# Substitutions in an antibody Fv against a four helix bundle protein

The target was a four helix bundle protein from unclassified Elusimicrobiota: METIKELHIFRESENISDSIWKDVLNWDLFCRDTIGKELVNSIDSVNASIAESHSHRSRHGRMHYLYTARGLLFKTLVLVEKASRRELSLVPEVRSAVERLLPHINEYIAQAERAPD

The starting antibody Fv was: VH: EVQLQESGPSLVKPSQTLSLTCSVTGDSITNGIWSWIRKFPGNKLEYMGYISSNDRTFYHPSLKSRISITRDTSKNQHYLQLSSVTTEDTATYYCANNKGSYWGEGTLVTVSA VL: DIVLTQSPATLSVTPGDSVSLSCRASQSVGARLHWYQQKSHESPRLLIKYASTRASGIPSRFSGSGSGTDFTLSINSVETEDFGMYFCQQQYDLPYTFGGGTKLEIK

Modelled complex:
């Protein structure tokens, strides 16, 4: 538990999710109920899946949730691009923050795959 | 129709603080991202920074120690402050929405002794 | 900072000519490249967003193309109202940056 709060990919995804939440709250109702809902759910699930992976003792359990987090991060990138093209306000650095998180998750996954069970 | 208008002094002395106001009509600044851009003599444009709907800011790294962007949603205005100005800060200053679809008319600010 | 290099610096043409203006980025910006027009004593006017999408109210004689590092603004049959400065801007990474501009002038 103390280790999860120190985990870099957990803090990065938490910061991204907090930023997206604040921006989506200012969107109109239709946008919040459609793309806003999907975007918030997707990034929150990245953060939550990283946390869930940390609770598992087996490599299989840890890897399941780490792969899930990575897949949800790709979904988040798509939704961020859609929001930009639909002129929905997100702070400009959100896309680059999501993009930077991807190699960090990939490195963590690689380390976890190599770790002794 | 969304309109933006810069206001403030056109002459500022070196070492003083340049202060500009962007007044927005036709839309609320509560939502969105609002930017300051300046154009130097010689047609060089510089993106200075933004303020967002949650008072989060970005400042160009070269200006970070001298720049402040703030807003007052009750007046529907946002503000630029640039401290310790030199003659190199002489430029036409624009406010705009971050998408670039609305720009103010621009205001020339000259920094001269 | 991502550097945008515009060429040519000046382009002299007769109304009715078709022209292409170039913008090259120092690294990939994907499609997050926008084009602005600025006439004397006016504010910048967004022409093309996301490399190829015309902004609202922009005449169809303006078009944009490219992705990554090489981008082109094309003007088919230049009109007298088109003379002025043209700037590209990237919004891929902060700080956002502009090109040095291309001046379109009457021959």
């Amino acid at each position: 538990m103390e280790t999860i709060k120190e985990l870099h990919i957990f803090r990065e995804s938490e910061n991204i999710s907090d930023s997206i939440w604040k921006d989506v709250l200012n969107w109109d109702l239709f946008c919040r109920d459609t793309i806003g809902k999907e975007l918030v759910n997707s990034i929150d699930s990245v953060n939550a899946s990283i946390a869930e992976s940390h609770s598992h003792r087996s490599r299989h359990g840890r890897m399941h949730y780490l792969y899930t987090a990575r897949g949800l991060l790709f979904k988040t990138l798509v939704l961020v691009e859609k929001a930009s093209r639909r002129e929905l306000s997100l702070v400009p650095e959100v896309r680059s923050a999501v993009e930077r998180l991807l190699p960090h998750i990939n490195e963590y996954i690689a380390q976890a795959e190599r770790a002794p069970d | 129709e969304v309109q933006l208008q810069e206001s403030g002094p056109s002459l500022v002395k070196p070492s003083q603080t340049l202060s500009l106001t962007c007044s927005v009509t036709g839309d609320s600044i509560t939502n969105g991202i609002w930017s300051w851009i300046r154009k130097f003599p010689g047609n060089k444009l510089e993106y200075m920074g933004y303020i967002s709907s949650n008072d989060r800011t970005f400042y160009h790294p070269s200006l970070k120690s001298r720049i402040s962007i703030t807003r007052d949603t009750s007046k529907n205005q946002h503000y630029l402050q640039l401290s310790s100005v030199t003659t190199e800060d002489t430029a036409t200053y624009y406010c705009a929405n971050n998408k670039g679809s609305y720009w103010g008319e621009g205001t020339l600010v000259t920094v001269s002794a | 900072d991502i550097v945008l290099t515009q060429s040519p610096a000046t382009l002299s043409v007769t109304p009715g000519d078709s022209v292409s203006l170039s913008c090259r980025a120092s690294q990939s910006v994907g499609a997050r490249l926008h084009w602005y027009q600025q006439k004397s004593h006016e504010s910048p006017r967004l022409l093309i967003k996301y490399a190829s999408t015309r902004a609202s109210g922009i005449p169809s004689r303006f078009s944009g193309s490219g992705s990554g590092t090489d981008f082109t603004l094309s003007i088919n049959s230049v009109e007298t109202e088109d003379f002025g400065m043209y700037f590209c801007q990237q919004q891929y990474d902060l700080p956002y940056t502009f090109g040095g501009g291309t001046k379109l002038e009457i021959k």

Antibody residues carry the prefix HC (heavy chain) or LC (light chain), and unprefixed residues are the target's. Numbering is sequential along each chain, with no antibody scheme applied.

The site centered on a target loop containing E87, S89, L90 and V91, followed by P92 and E93 at the start of a helix. Around this partly nonpolar patch lay polar helical surfaces: E81, S84 and R85 before the loop, R95, S96 and E99 after it, and S19, K22, D23 and N26 from earlier in the chain. All structures and binding outcomes here were computed, and none came from an experiment. Each design was compared with the template, meaning the best design up to that point.

## 1. HC 56 and LC 94

The first design changed HC R to N at position 56 and LC L to R at position 94, and it was far less likely to bind, by the model. HC R56 had hydrogen-bonded to S19 and rested against V91, while LC L94 lay on P92 and E93. The variant could not be placed reliably on the target. Asparagine may have lacked the reach, or arginine may have fitted poorly against the proline, but the two effects could not be separated.

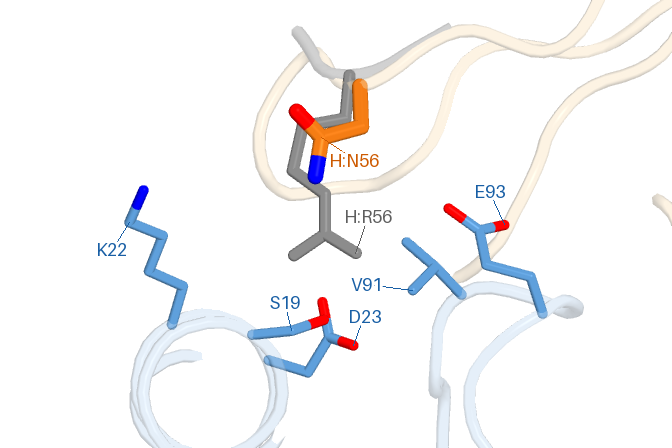
HC R to N at position 56, overlaid on the template's pose, with the old side chain gray, the new one orange, and target S19, K22, D23, V91 and E93 blue. Throughout, dashed lines are the polar contacts of just the one model drawn; the text follows the consensus of the predictions, so the two can differ.

## 2. HC 53

Changing HC S to G at position 53 was predicted to be beneficial. The serine, in CDR-H2, had hydrogen-bonded to N26, which the glycine only grazed, but neighboring HC N54 gained a hydrogen bond to D23. Glycine's small size and backbone freedom may have let the loop settle better against this helix. This design became the template.

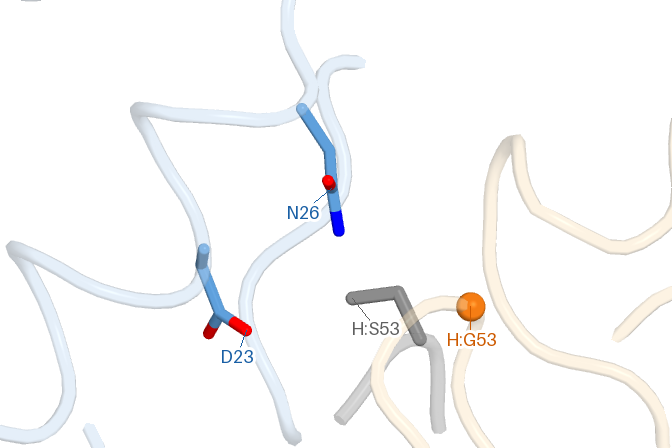
HC S to G at position 53, with target D23 and N26.

## 3. LC 92 and LC 96

Together, LC Y to F at position 92 and LC Y to E at position 96 were computed to be strongly unfavorable. LC Y92 had lain against R95 and E99, hydrogen-bonding to the first through its backbone and also to the second, and LC Y96 had covered P92. No dependable pose emerged. Phenylalanine has no hydroxyl to offer E99, and glutamate would put a charge against a nonpolar ring, so either could have been responsible.

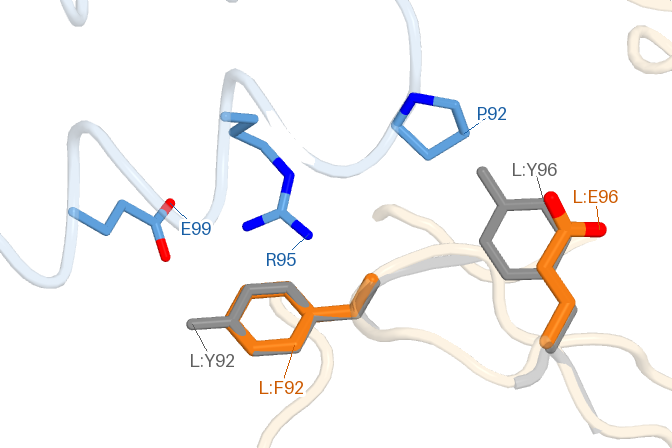
LC Y to F at position 92 and Y to E at position 96, overlaid on the template's pose, with target P92, R95 and E99.

## 4. HC 33

The substitution of HC I to V at position 33 was predicted to be severely damaging. In the template, this CDR-H1 isoleucine had made only glancing contact with S89, L90, V91 and P92, yet with valine the binding mode became uncertain. Those light contacts did not explain so large an effect from removing one carbon.

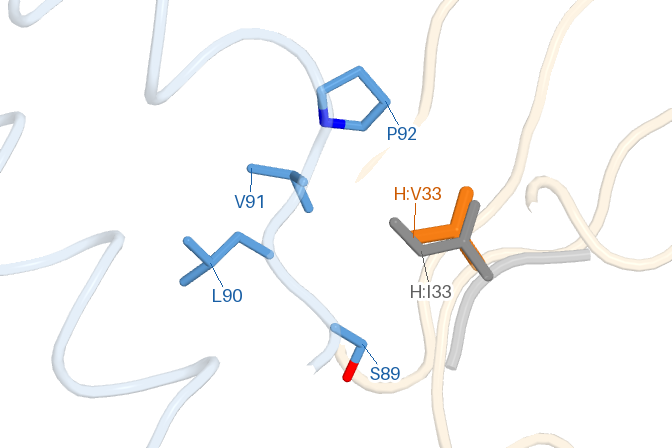
HC I to V at position 33, with target S89, L90, V91 and P92.

## 5. HC 58 and LC 94

With HC F to Y at position 58 and LC L to V at position 94, the antibody was much less likely to bind, by the model. HC F58 had only brushed E93, whereas LC L94 had sat against both P92 and E93. The new complex was poorly defined. A need for leucine's shape would fit both this result and design 1, although LC 94 was never changed alone.

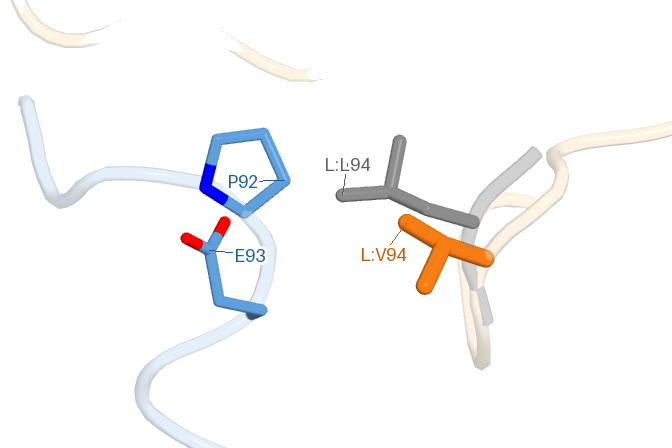
LC L to V at position 94, with target P92 and E93.

## 6. LC 32 and LC 92

This design combined LC R to S at position 32 with LC Y to L at position 92 and was predicted to be highly deleterious. LC R32, in CDR-L1, had formed a salt bridge with E81 and a hydrogen bond with S84, and it leaned on R95 despite their like charges. There was no trustworthy pose to inspect. Serine would remove that repulsion but also the salt bridge, and leucine could not replace the tyrosine's hydrogen bond to E99.

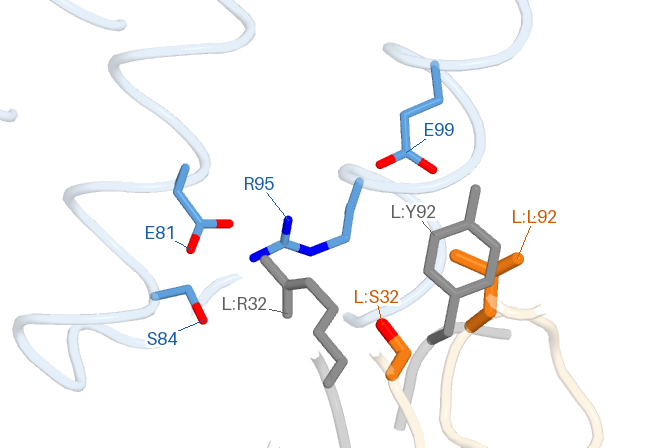
LC R to S at position 32 and Y to L at position 92, with target E81, S84, R95 and E99.

## 7. LC 50

Changing LC Y to R at position 50 was computed to be very unfavorable. The CDR-L2 tyrosine had lain against R85 and hydrogen-bonded to the backbone of S84, and the arginine variant found no convincing placement. Losing the ring and its hydroxyl was a plausible cause, perhaps compounded by a positive charge next to R85.

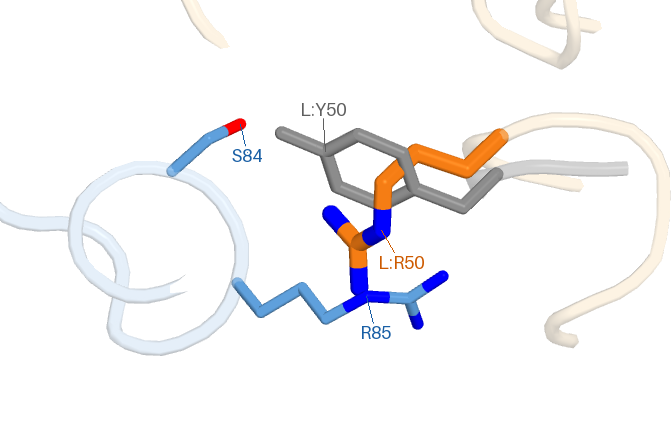
LC Y to R at position 50, with target S84 and R85.

## 8. HC 50 and LC 32

Pairing HC Y to L at position 50 with LC R to S at position 32 made binding far less likely, by the model. HC Y50 had spanned V91, P92 and E93 and hydrogen-bonded to E93, which a leucine side chain cannot do. The serine again removed the partner of E81 and S84. With the pose unresolved and both sets of contacts at stake, neither substitution could be singled out.

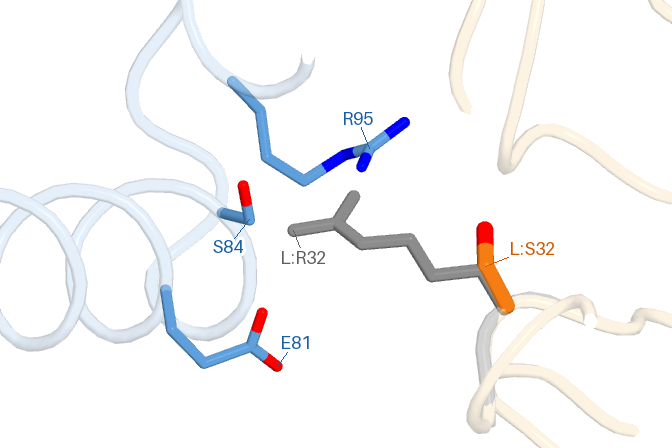
LC R to S at position 32, overlaid on the template's pose, with target E81, S84 and R95.

## 9. HC 50 and LC 92

Two aromatic exchanges, HC Y to H at position 50 and LC Y to W at position 92, were jointly predicted to be very damaging. Each tyrosine had hydrogen-bonded to a glutamate, HC Y50 to E93 and LC Y92 to E99. The variant gave no reliable complex. Histidine and tryptophan can donate hydrogen bonds too, but from different positions, suggesting that at least one site depended on tyrosine's geometry.

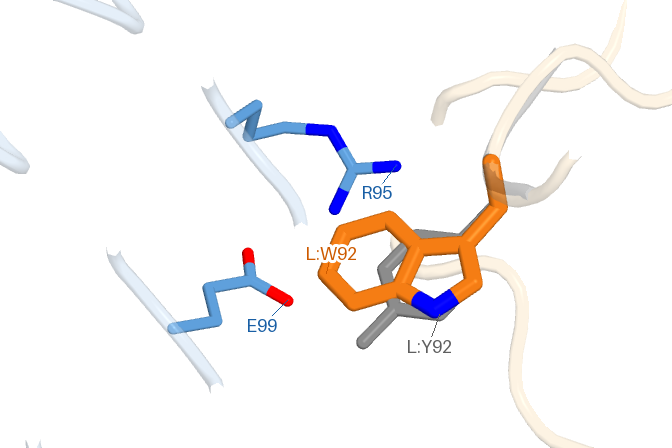
LC Y to W at position 92, overlaid on the template's pose, with target R95 and E99.

## 10. HC 32 and HC 33

In CDR-H1, HC G to D at position 32 and HC I to S at position 33 were computed to be strongly unfavorable as a pair. The glycine had just reached S89, the isoleucine had skimmed S89 through P92, and the new contacts could not be established. As in design 4, HC 33 became smaller, so lost nonpolar bulk may have mattered, though the aspartate could also have contributed.

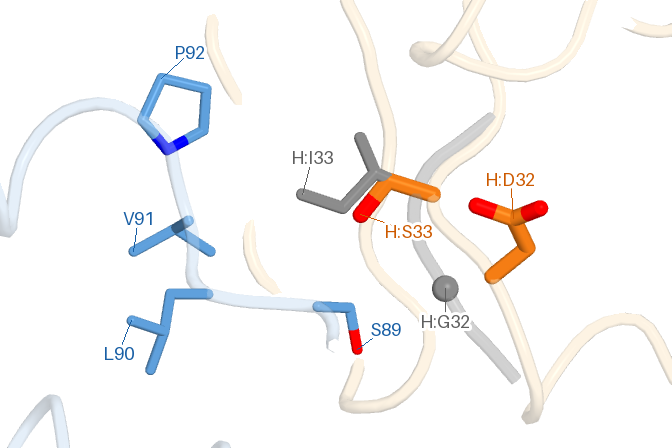
HC G to D at position 32 and I to S at position 33, overlaid on the template's pose, with target S89, L90, V91 and P92.

## 11. HC 98 and LC 96

The combination of HC N to L at position 98 and LC Y to F at position 96 was predicted to be advantageous. In CDR-H3, HC N98 had scarcely met P92, whereas the leucine packed against it. In CDR-L3, phenylalanine kept the tyrosine's contact with the same proline. A proline ring offers no hydrogen-bonding group, so a less polar surround probably suited it, although the individual contributions were unknown. Both substitutions entered the template.

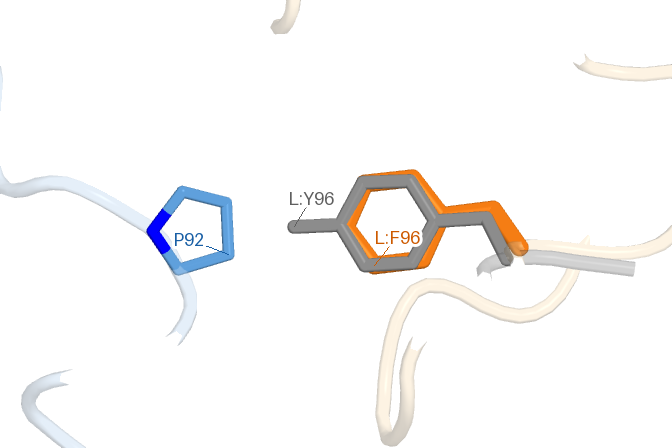
LC Y to F at position 96, with target P92.

## 12. LC 50

With LC Y to N at position 50, the design was much less likely to bind, by the model. The tyrosine had rested on S84 and R85 and bonded to the S84 backbone, but asparagine made no consistent contact. LC R32 also lost its hydrogen bond to S84, LC K49 its salt bridge with E87, and LC Y92 its backbone bond to R95, while HC R56 gained a bond to the S19 backbone. Taken with design 7, this suggested that the tyrosine helped seat the light chain.

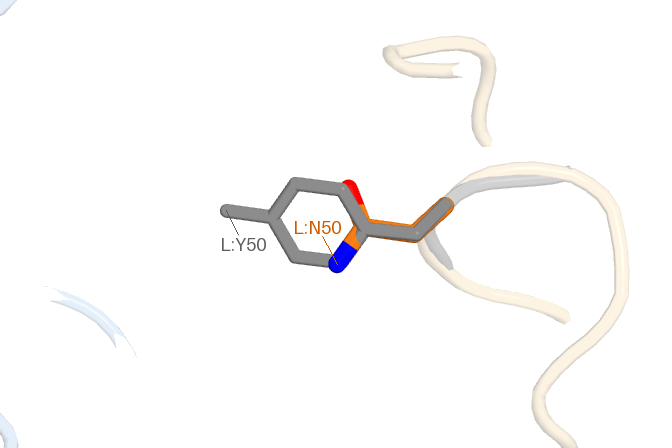
LC Y to N at position 50, with the template overlaid on the new pose and no target residue near enough to draw.

## 13. HC 32 and LC 31

Changing HC G to N at position 32 and LC A to E at position 31 was computed to be favorable. LC A31 had hardly reached R85, and the longer, acidic glutamate formed a salt bridge with it. HC N32 touched S89 as lightly as the glycine had, but HC N31 gained a backbone hydrogen bond to S89 and HC I33 now packed against L90. The charge pair, the closer fit of CDR-H1, or both may have helped. Both substitutions were carried forward.

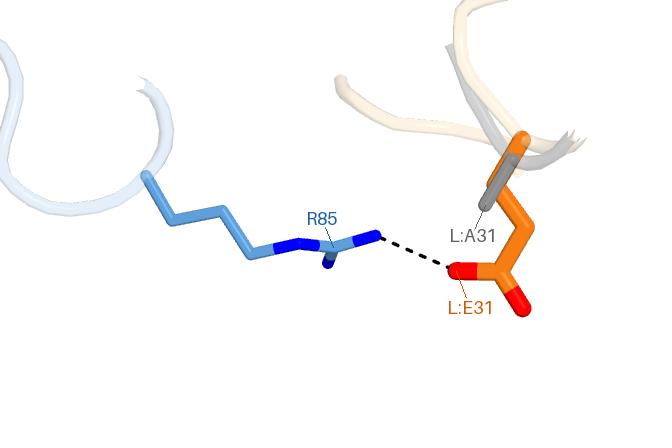
LC A to E at position 31, with target R85.

## 14. HC 99

The substitution of HC K to S at position 99 was predicted to be highly deleterious. This CDR-H3 lysine had lain against E87, and the serine variant had no well-defined pose. Serine was probably too short to keep that contact. Positive charge near the glutamate may also have counted, although the lysine had not formed a salt bridge.

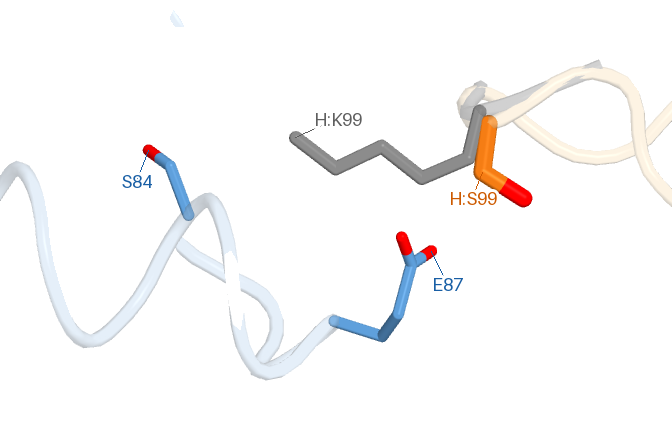
HC K to S at position 99, overlaid on the template's pose, with target S84 and E87.

## 15. HC 32 and HC 99

Reverting HC N to G at position 32 while changing HC K to S at position 99 left the antibody far less likely to bind, by the model. HC N32 had only grazed S89, HC K99 had contacted E87, and placement was again uncertain. Given design 14, losing the lysine was probably enough, and restoring the glycine did not rescue it.

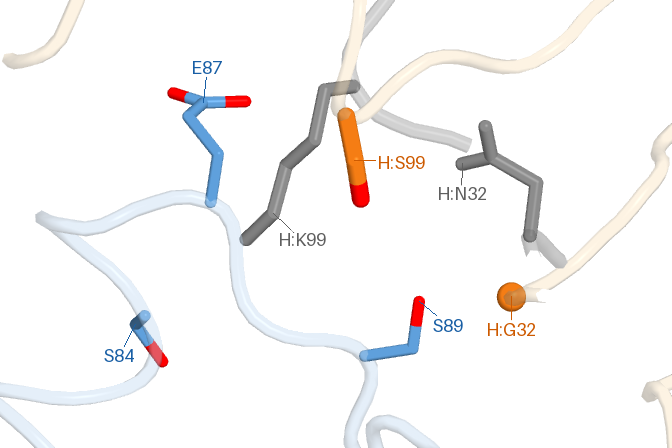
HC N to G at position 32 and K to S at position 99, overlaid on the template's pose, with target S84, E87 and S89.

## The resulting antibody

The best overall was design 13: VH: EVQLQESGPSLVKPSQTLSLTCSVTGDSITNNIWSWIRKFPGNKLEYMGYISGNDRTFYHPSLKSRISITRDTSKNQHYLQLSSVTTEDTATYYCANLKGSYWGEGTLVTVSA VL: DIVLTQSPATLSVTPGDSVSLSCRASQSVGERLHWYQQKSHESPRLLIKYASTRASGIPSRFSGSGSGTDFTLSINSVETEDFGMYFCQQQYDLPFTFGGGTKLEIK

It carried HC N32, G53 and L98 together with LC E31 and F96. By the model, it was far more likely to bind than the starting antibody, and its interface was predicted with moderate confidence.

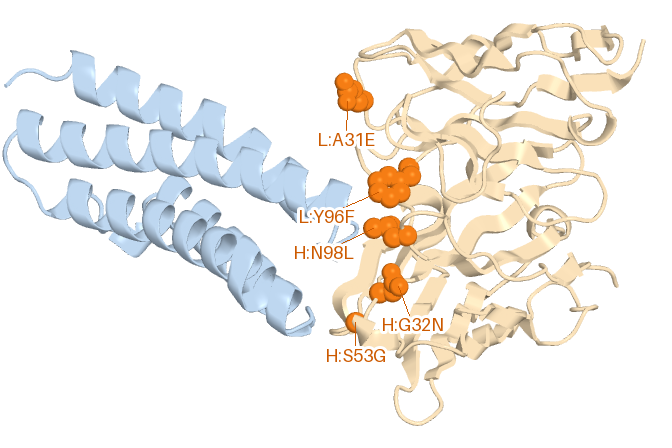
The whole final complex, with the target pale blue, the antibody pale orange, and side chains that differ from the start as orange spheres.

## What this target wants from a binder

At the center, the predictions favored nonpolar side chains around P92, supplied by HC L98, LC F96 and LC L94, with HC I33 against the preceding loop. They favored tyrosines where packing and hydrogen bonding coincided: LC Y50 at S84 and R85, HC Y50 at E93, and LC Y92 at R95 and E99.

At the rim, they favored long side chains of complementary charge, with LC E31 facing R85, LC R32 facing E81, LC K49 and HC K99 beside E87, and HC R56 reaching D23 and S19. Glycine was preferred to serine at HC 53, next to the bonds from HC N54 to K22 and D23.

The clearest things to avoid, each predicted from single substitutions, were shortening HC I33 or HC K99 and replacing LC Y50 with arginine or asparagine. Paired substitutions also argued, with less certainty about the cause, against placing charges beside P92, shortening the interface arginines, or exchanging the tyrosines that bonded to the target's glutamates, even for other aromatic residues.